Side-chain replacements in a minibinder against holo-[acyl-carrier-protein] synthase

The target is holo-[acyl-carrier-protein] synthase from Hyphomicrobiales, the enzyme that attaches a phosphopantetheine arm to acyl carrier protein.

Target sequence: MLLIGIGLDLVEIPQFRALYALDDIVVLGRVFSPFELGEAANSTSQIDRLAGRFAAKEAVLKVLGGLQQGTAMTEIEIRASAGQPTIHLSGQAALRAKEMQIKSWLLSITHTQNAAAAVVIASG

The site is largely helical, with a strand and a loop also contributing. Target residues Val11, Phe16, Leu19, Val26, Val27, Val31 and Phe54 supply nonpolar surface, while Asp23, Arg30 and Glu58 supply charge. The loop runs from Leu67 through Gln69 to Ala72.

Starting binder, 64 residues: METPEEFAARLAARVRALADASPYLTEAEKEGYHRYVDEISGWPPDELKDELVYRIFRIRLGDK

A model of the two together, with the target as the first chain:
Amino acid sequence: MLLIGIGLDLVEIPQFRALYALDDIVVLGRVFSPFELGEAANSTSQIDRLAGRFAAKEAVLKVLGGLQQGTAMTEIEIRASAGQPTIHLSGQAALRAKEMQIKSWLLSITHTQNAAAAVVIASG
Amino acid sequence: METPEEFAARLAARVRALADASPYLTEAEKEGYHRYVDEISGWPPDELKDELVYRIFRIRLGDK
């Protein structure tokens, strides 16, 4: 097993909340998949969950070398399960990870009142 | 009824406005955003929209 990369990102929740409040569902749908939006819609902490997922997507992008033409943020899907969130790649993001010989991802997300942070580790 | 091209133009205008309004960007950085929007204007509409939405989020959340 080989460590390929690490990504870290922090999202300030007040800034994310302002962005979320100003944008419509079409704009949000180009960042978050219908699955991610649906999960969050049934939560009293909807904004915190989406901010954490955005931080996770950014952390993944840092490992992949940034968002490239033809890649959408929805191709990096962060799914909740009982306990730990998981990373699911599709499209160009998945192809890029395959080119880098990434075989698995570790993800951790944490929140404060004012920030969401995510760290990812890619291994091959 | 908004076409894909009209929607992309609206997103581009928003990126420019957000950059111009930022209290954290230098004048050179603001010019850089305008130049970048110009440079990508010829991308296929669906790819252009995805990139512009991403940039809206990046500007609002702090450019890294």

The binder meets the site mainly through its third helix, with further contacts from helix 1 and the loop before helix 3. Each variant is made from the best design so far, the incumbent, and compared with it. All structures and binding outcomes here come from prediction, and none has been measured.

1. Against the incumbent, the Trp43Arg variant loses on predicted affinity. Binder Trp43 sits in the loop before helix 3 and rests against target Gln69. With arginine there, the binder cannot be placed reliably on the target, so its new contacts are unknown. A flexible, charged chain may be a poor substitute for the broad indole ring.

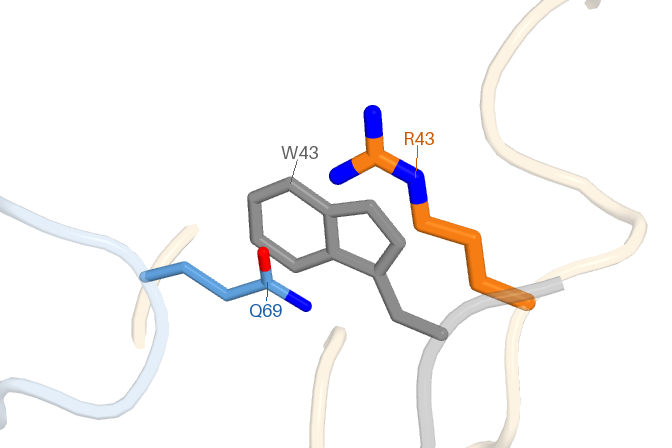
Trp43Arg beside target Gln69, with the old side chain in gray, the new one in orange and the target in blue. Dashes in these pictures mark polar contacts in a single prediction; the description keeps to bonds found in a majority of the models.

2. The computed result for Trp43Leu is weaker binding to the target. Leucine is nonpolar, but it is smaller than the tryptophan that lies against target Gln69 and has no flat face. The modelled complex is again uncertain, although the outcome suggests that hydrophobicity alone is not enough here.

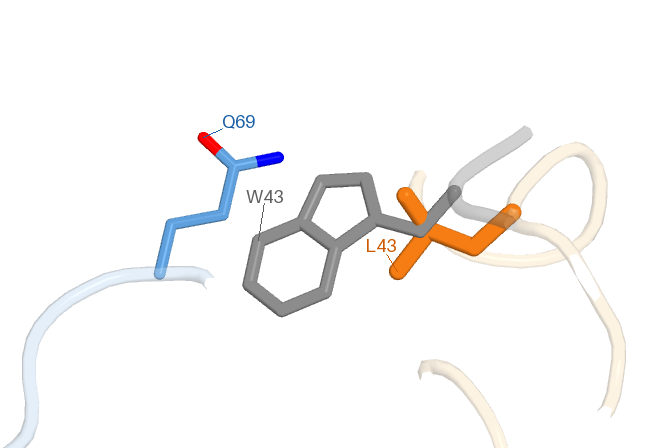
Trp43Leu, shown with target Gln69.

3. Assessed with Arg14Ile, the binder is predicted to underperform the incumbent. Arg14, on binder helix 1, forms a salt bridge with target Asp23, and isoleucine has neither the charge nor the reach to do so. Loss of that pair is the likely cause, though no dependable arrangement of the complex emerges to confirm it.

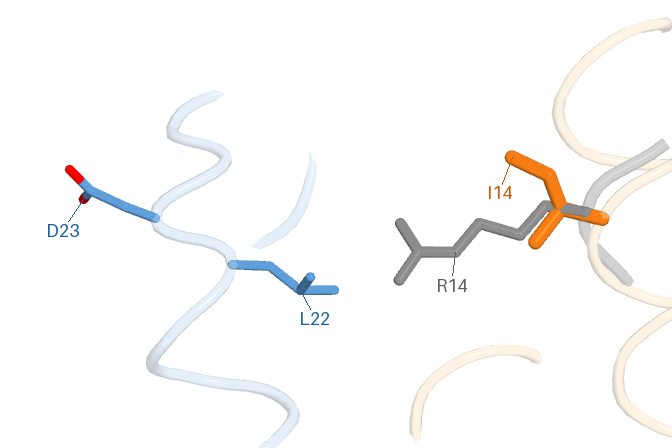
Arg14Ile, shown with target Leu22 and Asp23.

4. The model suggests that Trp43Tyr leaves affinity for the target lower than before. Tyrosine keeps an aromatic ring at the loop position facing target Gln69, yet the binder's placement is too doubtful for contacts to be read. By inference, the size or shape of tryptophan's double ring matters as well. The starting design remains the incumbent.

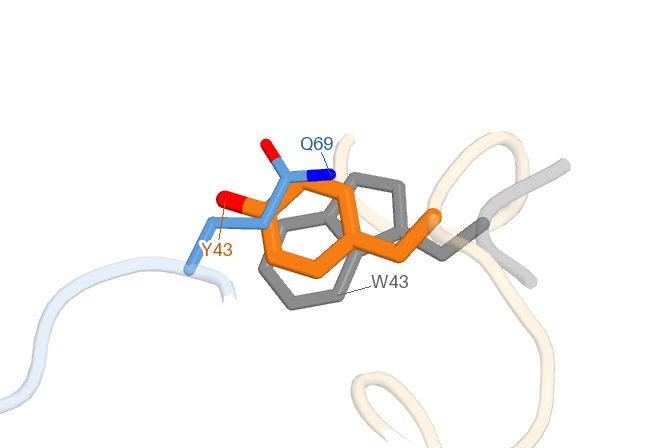
Trp43Tyr, shown with target Gln69.

5. For the Lys49Ala variant, the computed verdict is strongly beneficial. Lys49, on binder helix 3, presses against target Arg30 and so brings two positive charges together. Alanine only grazes that arginine, and the backbone of binder Asp46 gains a hydrogen bond to it. Removing the repulsion probably lets Arg30 settle among its acidic partners on the binder, Asp46 and Asp50. Lys49Ala is carried forward.

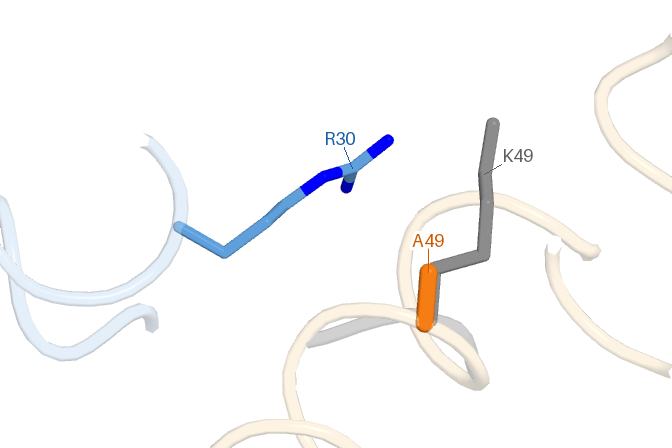
Lys49Ala, shown with target Arg30.

6. With Arg60Ala, the binder is expected to bind more tightly. Position 60 lies near the end of helix 3, where both arginine and alanine touch target Leu19, so the contacts do not explain the gain. Possibly a methyl group serves this nonpolar neighbor without the cost of confining a long, charged chain. Arg60Ala joins Lys49Ala in the incumbent.

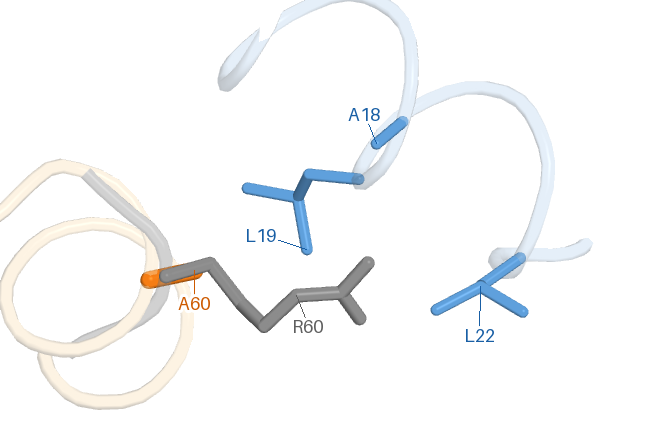
Arg60Ala, shown with target Ala18, Leu19 and Leu22.

7. Against the incumbent, the Arg58Ala variant roughly ties on predicted affinity. Despite their opposite charges, Arg58 on binder helix 3 only brushes target Glu58 in the incumbent, and alanine does likewise. Binder Phe7 picks up a contact with target Arg30, without evident benefit. The binder's arginine seems to contribute little at this stage, and the replacement is not kept.

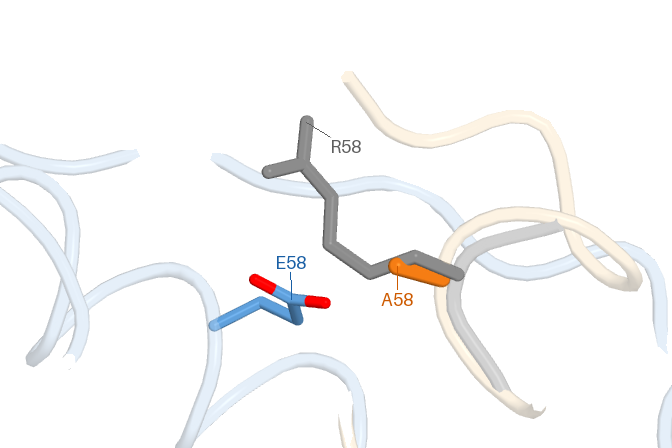
Arg58Ala, shown with target Glu58.

8. The calculation for Tyr54Met gives weaker binding to the target. From the middle of helix 3, binder Tyr54 hydrogen-bonds to target Glu58 and nestles against that residue, Leu61, Leu67 and Met73. Methionine keeps only the Met73 contact, and a new salt bridge from binder Arg10 to target Asp24 does not make up the difference. Tyrosine appears to suit this mixed pocket by offering both a ring and a hydroxyl, and it stays.

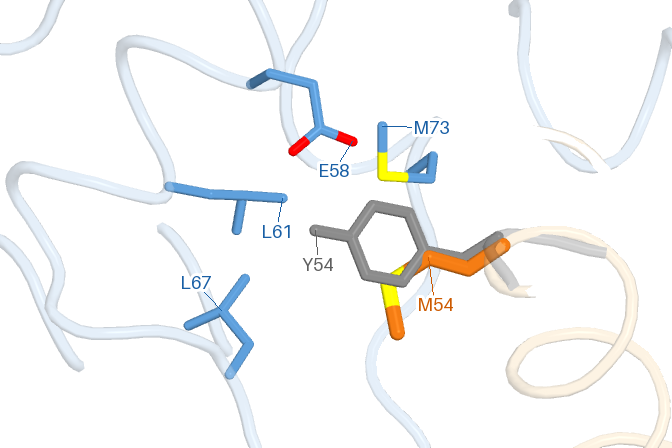
Tyr54Met, shown with target Glu58, Leu61, Leu67 and Met73.

9. Assessed with Phe7Trp, the binder falls short of the incumbent in the prediction. Phe7, on binder helix 1, covers target Val26 and Val27, whereas tryptophan engages only Val26. The larger ring presumably fits less well across the two valines, so added bulk brings less contact. Phenylalanine is retained.

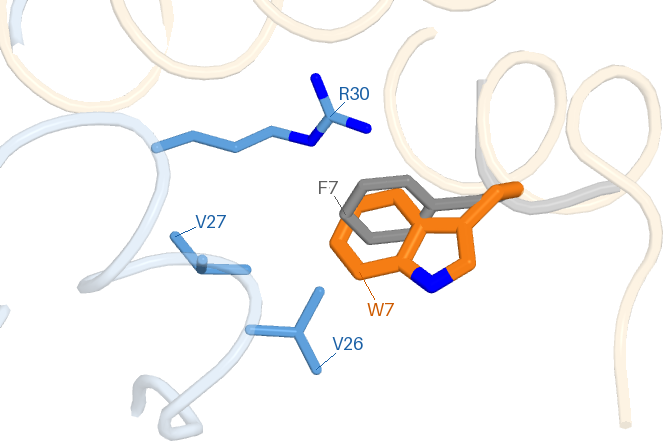
Phe7Trp, shown with target Val26, Val27 and Arg30.

10. The model suggests that Leu61Tyr leaves affinity far lower than before. Binder Leu61, at the end of helix 3, fits among target Val11, Gln15, Phe16, Leu19 and Phe54. Tyrosine holds on to Val11 and Phe54 but loses the rest. New contacts from binder Phe7 to target Arg30 and from binder Ile56 to target Leu19 do not compensate. This mostly nonpolar pocket seems to suit a compact, branched side chain much better than a long ring with a polar tip, and leucine stays.

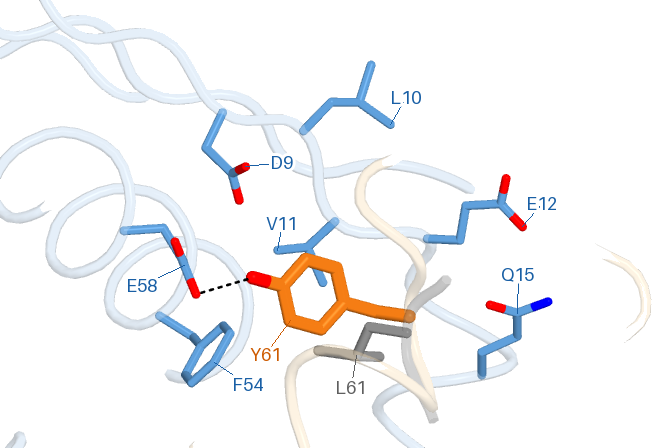
Leu61Tyr, shown with target residues including Val11, Gln15, Phe54 and Glu58.

11. For the Tyr54Lys variant, the computed verdict is detrimental. Lysine could in principle pair with target Glu58, but it instead hydrogen-bonds to the backbone of target Thr71 and keeps only Met73 of the tyrosine's partners. Binder Glu47 also loses its hold on target Gln69 and Gly70. Binder Phe7, Arg10 and Glu51 gain contacts with target Arg30, Asp24 and the Gly70 backbone, respectively. As with methionine, gains elsewhere apparently cannot replace a well-filled pocket, and the variant is set aside.

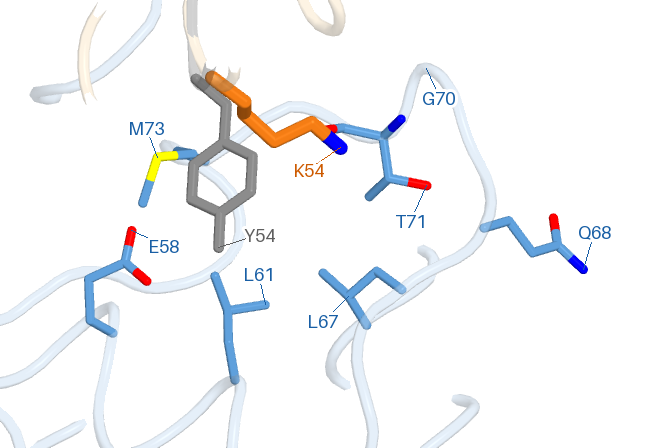
Tyr54Lys, shown with target residues including Glu58, Leu67, Gly70, Thr71 and Met73.

12. With Tyr36His, the binder is expected to bind about as tightly as before. Position 36 is on helix 2, and neither side chain makes a lasting contact with the target. A neutral result is reasonable for a position outside the interface, and the incumbent is unchanged.

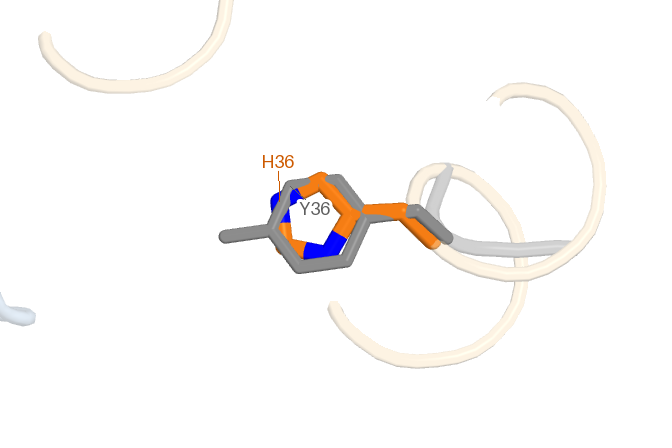
Tyr36His, with no target residue near enough to be drawn.

13. Against the incumbent, the Asp46Gln variant essentially ties on predicted affinity. Binder Asp46, early in helix 3, holds target Arg30 through a backbone hydrogen bond and a salt bridge. Glutamine preserves the first and exchanges the second for a neutral hydrogen bond. The charge therefore seems dispensable, perhaps because binder Asp50 still pairs with Arg30. Aspartate is kept.

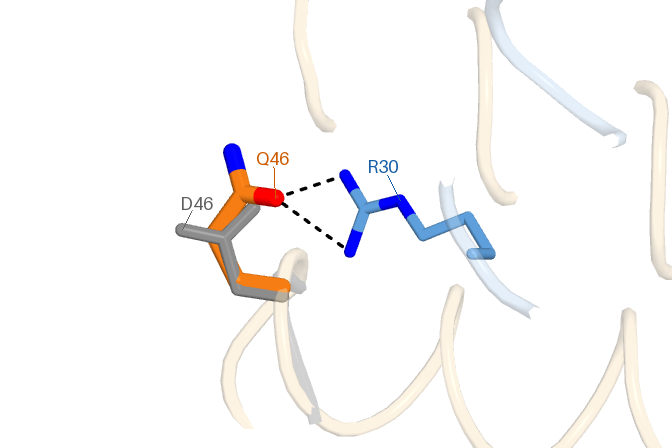
Asp46Gln, shown with target Arg30.

14. The computed result for Trp43Glu is weaker binding to the target. Glutamate scarcely reaches target Gln69, against which the tryptophan lies. Binder Glu47 also loses both its hydrogen bond to Gln69 and its contact with target Gly70. This suggests that the indole helps to hold neighboring binder residues against the target loop. The replacement is rejected.

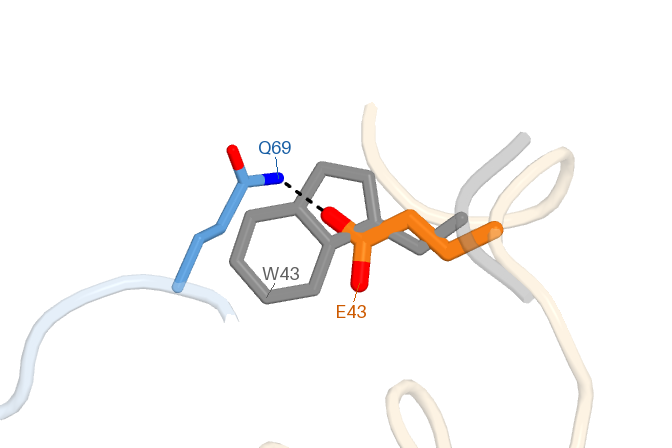
Trp43Glu, shown with target Gln69.

15. Assessed with Arg58Phe, the binder is predicted to perform much like the incumbent. The ring, like the arginine, makes only glancing contact with target Glu58. Charged, small and aromatic side chains thus rank alike at this binder position, which implies that little depends on it. Arg58 remains.

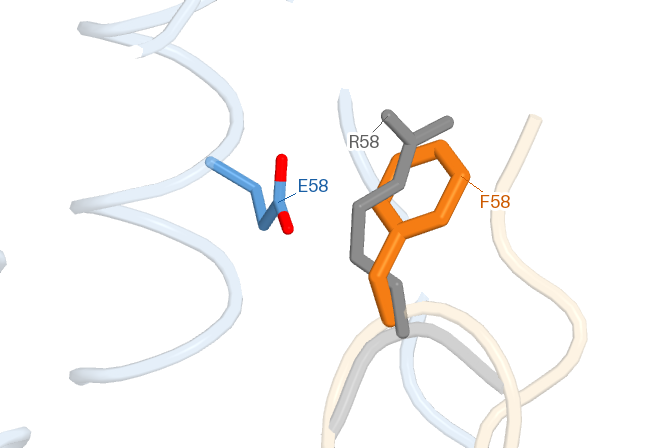
Arg58Phe, shown with target Glu58.

16. The model suggests that Trp43Leu, now made in the binder carrying Ala49 and Ala60, leaves affinity lower than the incumbent's. This time the contacts can be read. Leucine does rest against target Gln69, but binder Glu47 lets go of target Gln69 and Gly70, as it does with Trp43Glu. A salt bridge gained between binder Arg10 and target Asp24 does not offset the change. Merely touching Gln69 appears insufficient, and tryptophan stays.

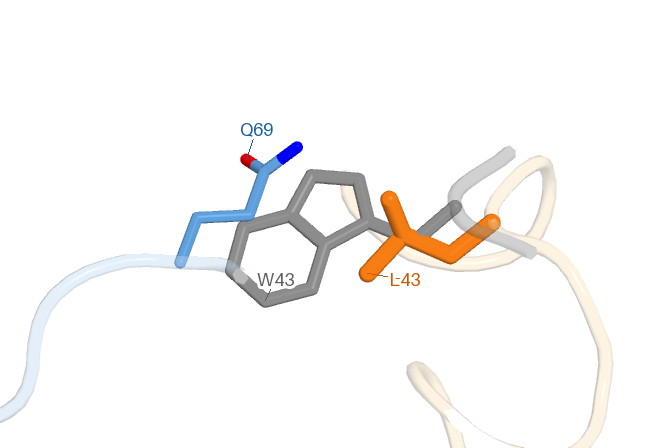
Trp43Leu, shown with target Gln69.

17. For the Ile56Phe variant, the predicted effect is detrimental. Ile56, on binder helix 3, only skims target Leu19, whereas phenylalanine lies against it. Binder Phe7 also gains contact with target Arg30, and binder Arg10 pairs with target Asp24. These added contacts do not explain the loss, which might reflect strain in accommodating the ring. Isoleucine is retained.

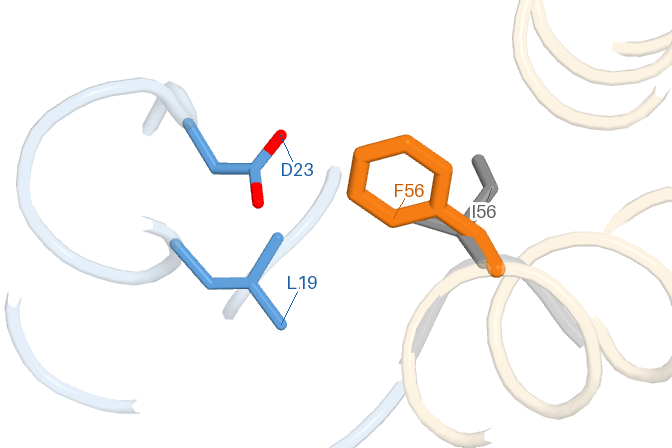
Ile56Phe, shown with target Leu19 and Asp23.

18. With Glu51Gln, the binder is expected to bind more tightly. Glu51, on binder helix 3, hardly meets target Leu67, but glutamine forms a hydrogen bond to that residue's backbone. The two side chains are nearly the same size, yet an amide can donate a hydrogen bond to a backbone carbonyl and a carboxylate cannot. That difference plausibly accounts for the gain, and Glu51Gln is carried forward.

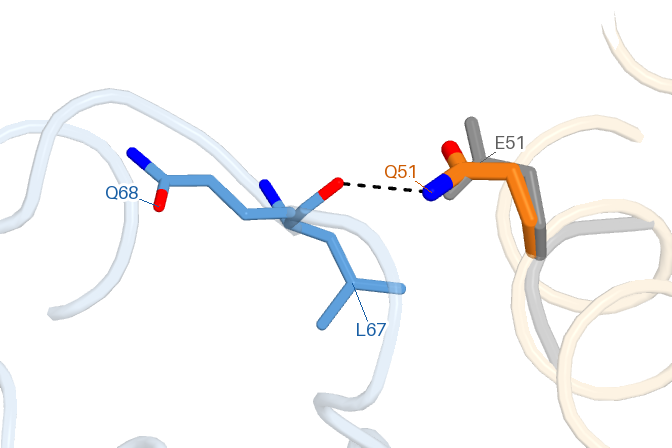
Glu51Gln, shown with target Leu67 and Gln68.

19. Against the incumbent, the Tyr24Ala variant comes out about level on predicted affinity. Tyr24, in a binder loop, has only marginal contact with target Gln15, and alanine has no persistent contact at all. There seems to be little to lose at this edge of the interface, and the replacement is not adopted.

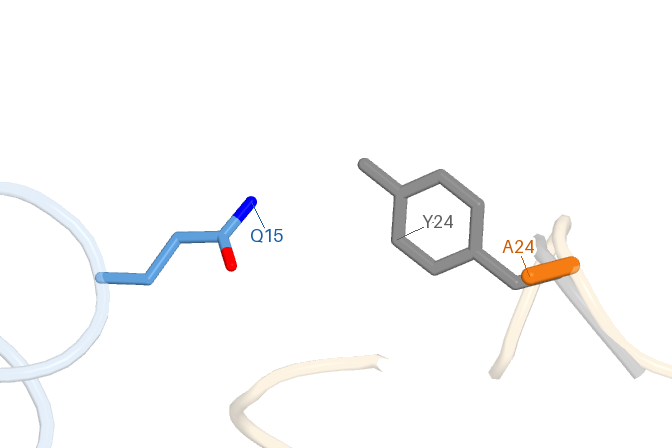
Tyr24Ala, shown with target Gln15.

The best design of the series carries Lys49Ala, Glu51Gln and Arg60Ala. It ranks far above the starting binder in predicted binding, and its interface is modelled with confidence.

Final binder sequence: METPEEFAARLAARVRALADASPYLTEAEKEGYHRYVDEISGWPPDELADQLVYRIFRIALGDK

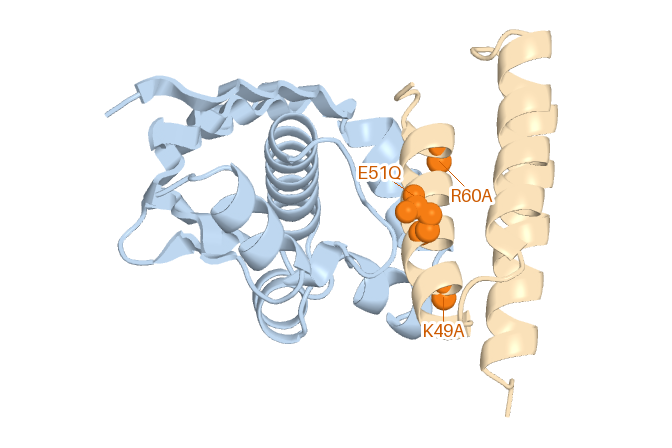
The whole final complex, with the target in pale blue, the binder in pale orange and the side chains that differ from the start as orange spheres.

The predictions favor a binder whose third helix fits closely into the target's nonpolar surface. Binder position 61 is best served by leucine, in the pocket around target Phe16 and Phe54, and position 54 by tyrosine, which combines packing with a hydrogen bond to target Glu58. Binder Val53 and Phe57 extend this face, although no variant tests them. Outside the helix, the preferred residues are Phe7 over the target's Val26 and Val27, Arg14 opposite its Asp23, and Trp43 against its Gln69.

Around this core, the predictions favor acidic or hydrogen-bonding partners for target Arg30, as binder Asp46 and Asp50 provide, with a small neutral residue at position 49. They also favor an amide at binder position 51 for the backbone of target Leu67, and alanine at 60 beside target Leu19. Binder positions 24, 36 and 58 tolerate the replacements tried, even though Arg58 forms a salt bridge with target Glu58 in the final model. What the predictions disfavor is a positive charge next to target Arg30, bulkier rings at binder positions 7, 56 and 61, and giving up Arg14, Trp43 or Tyr54.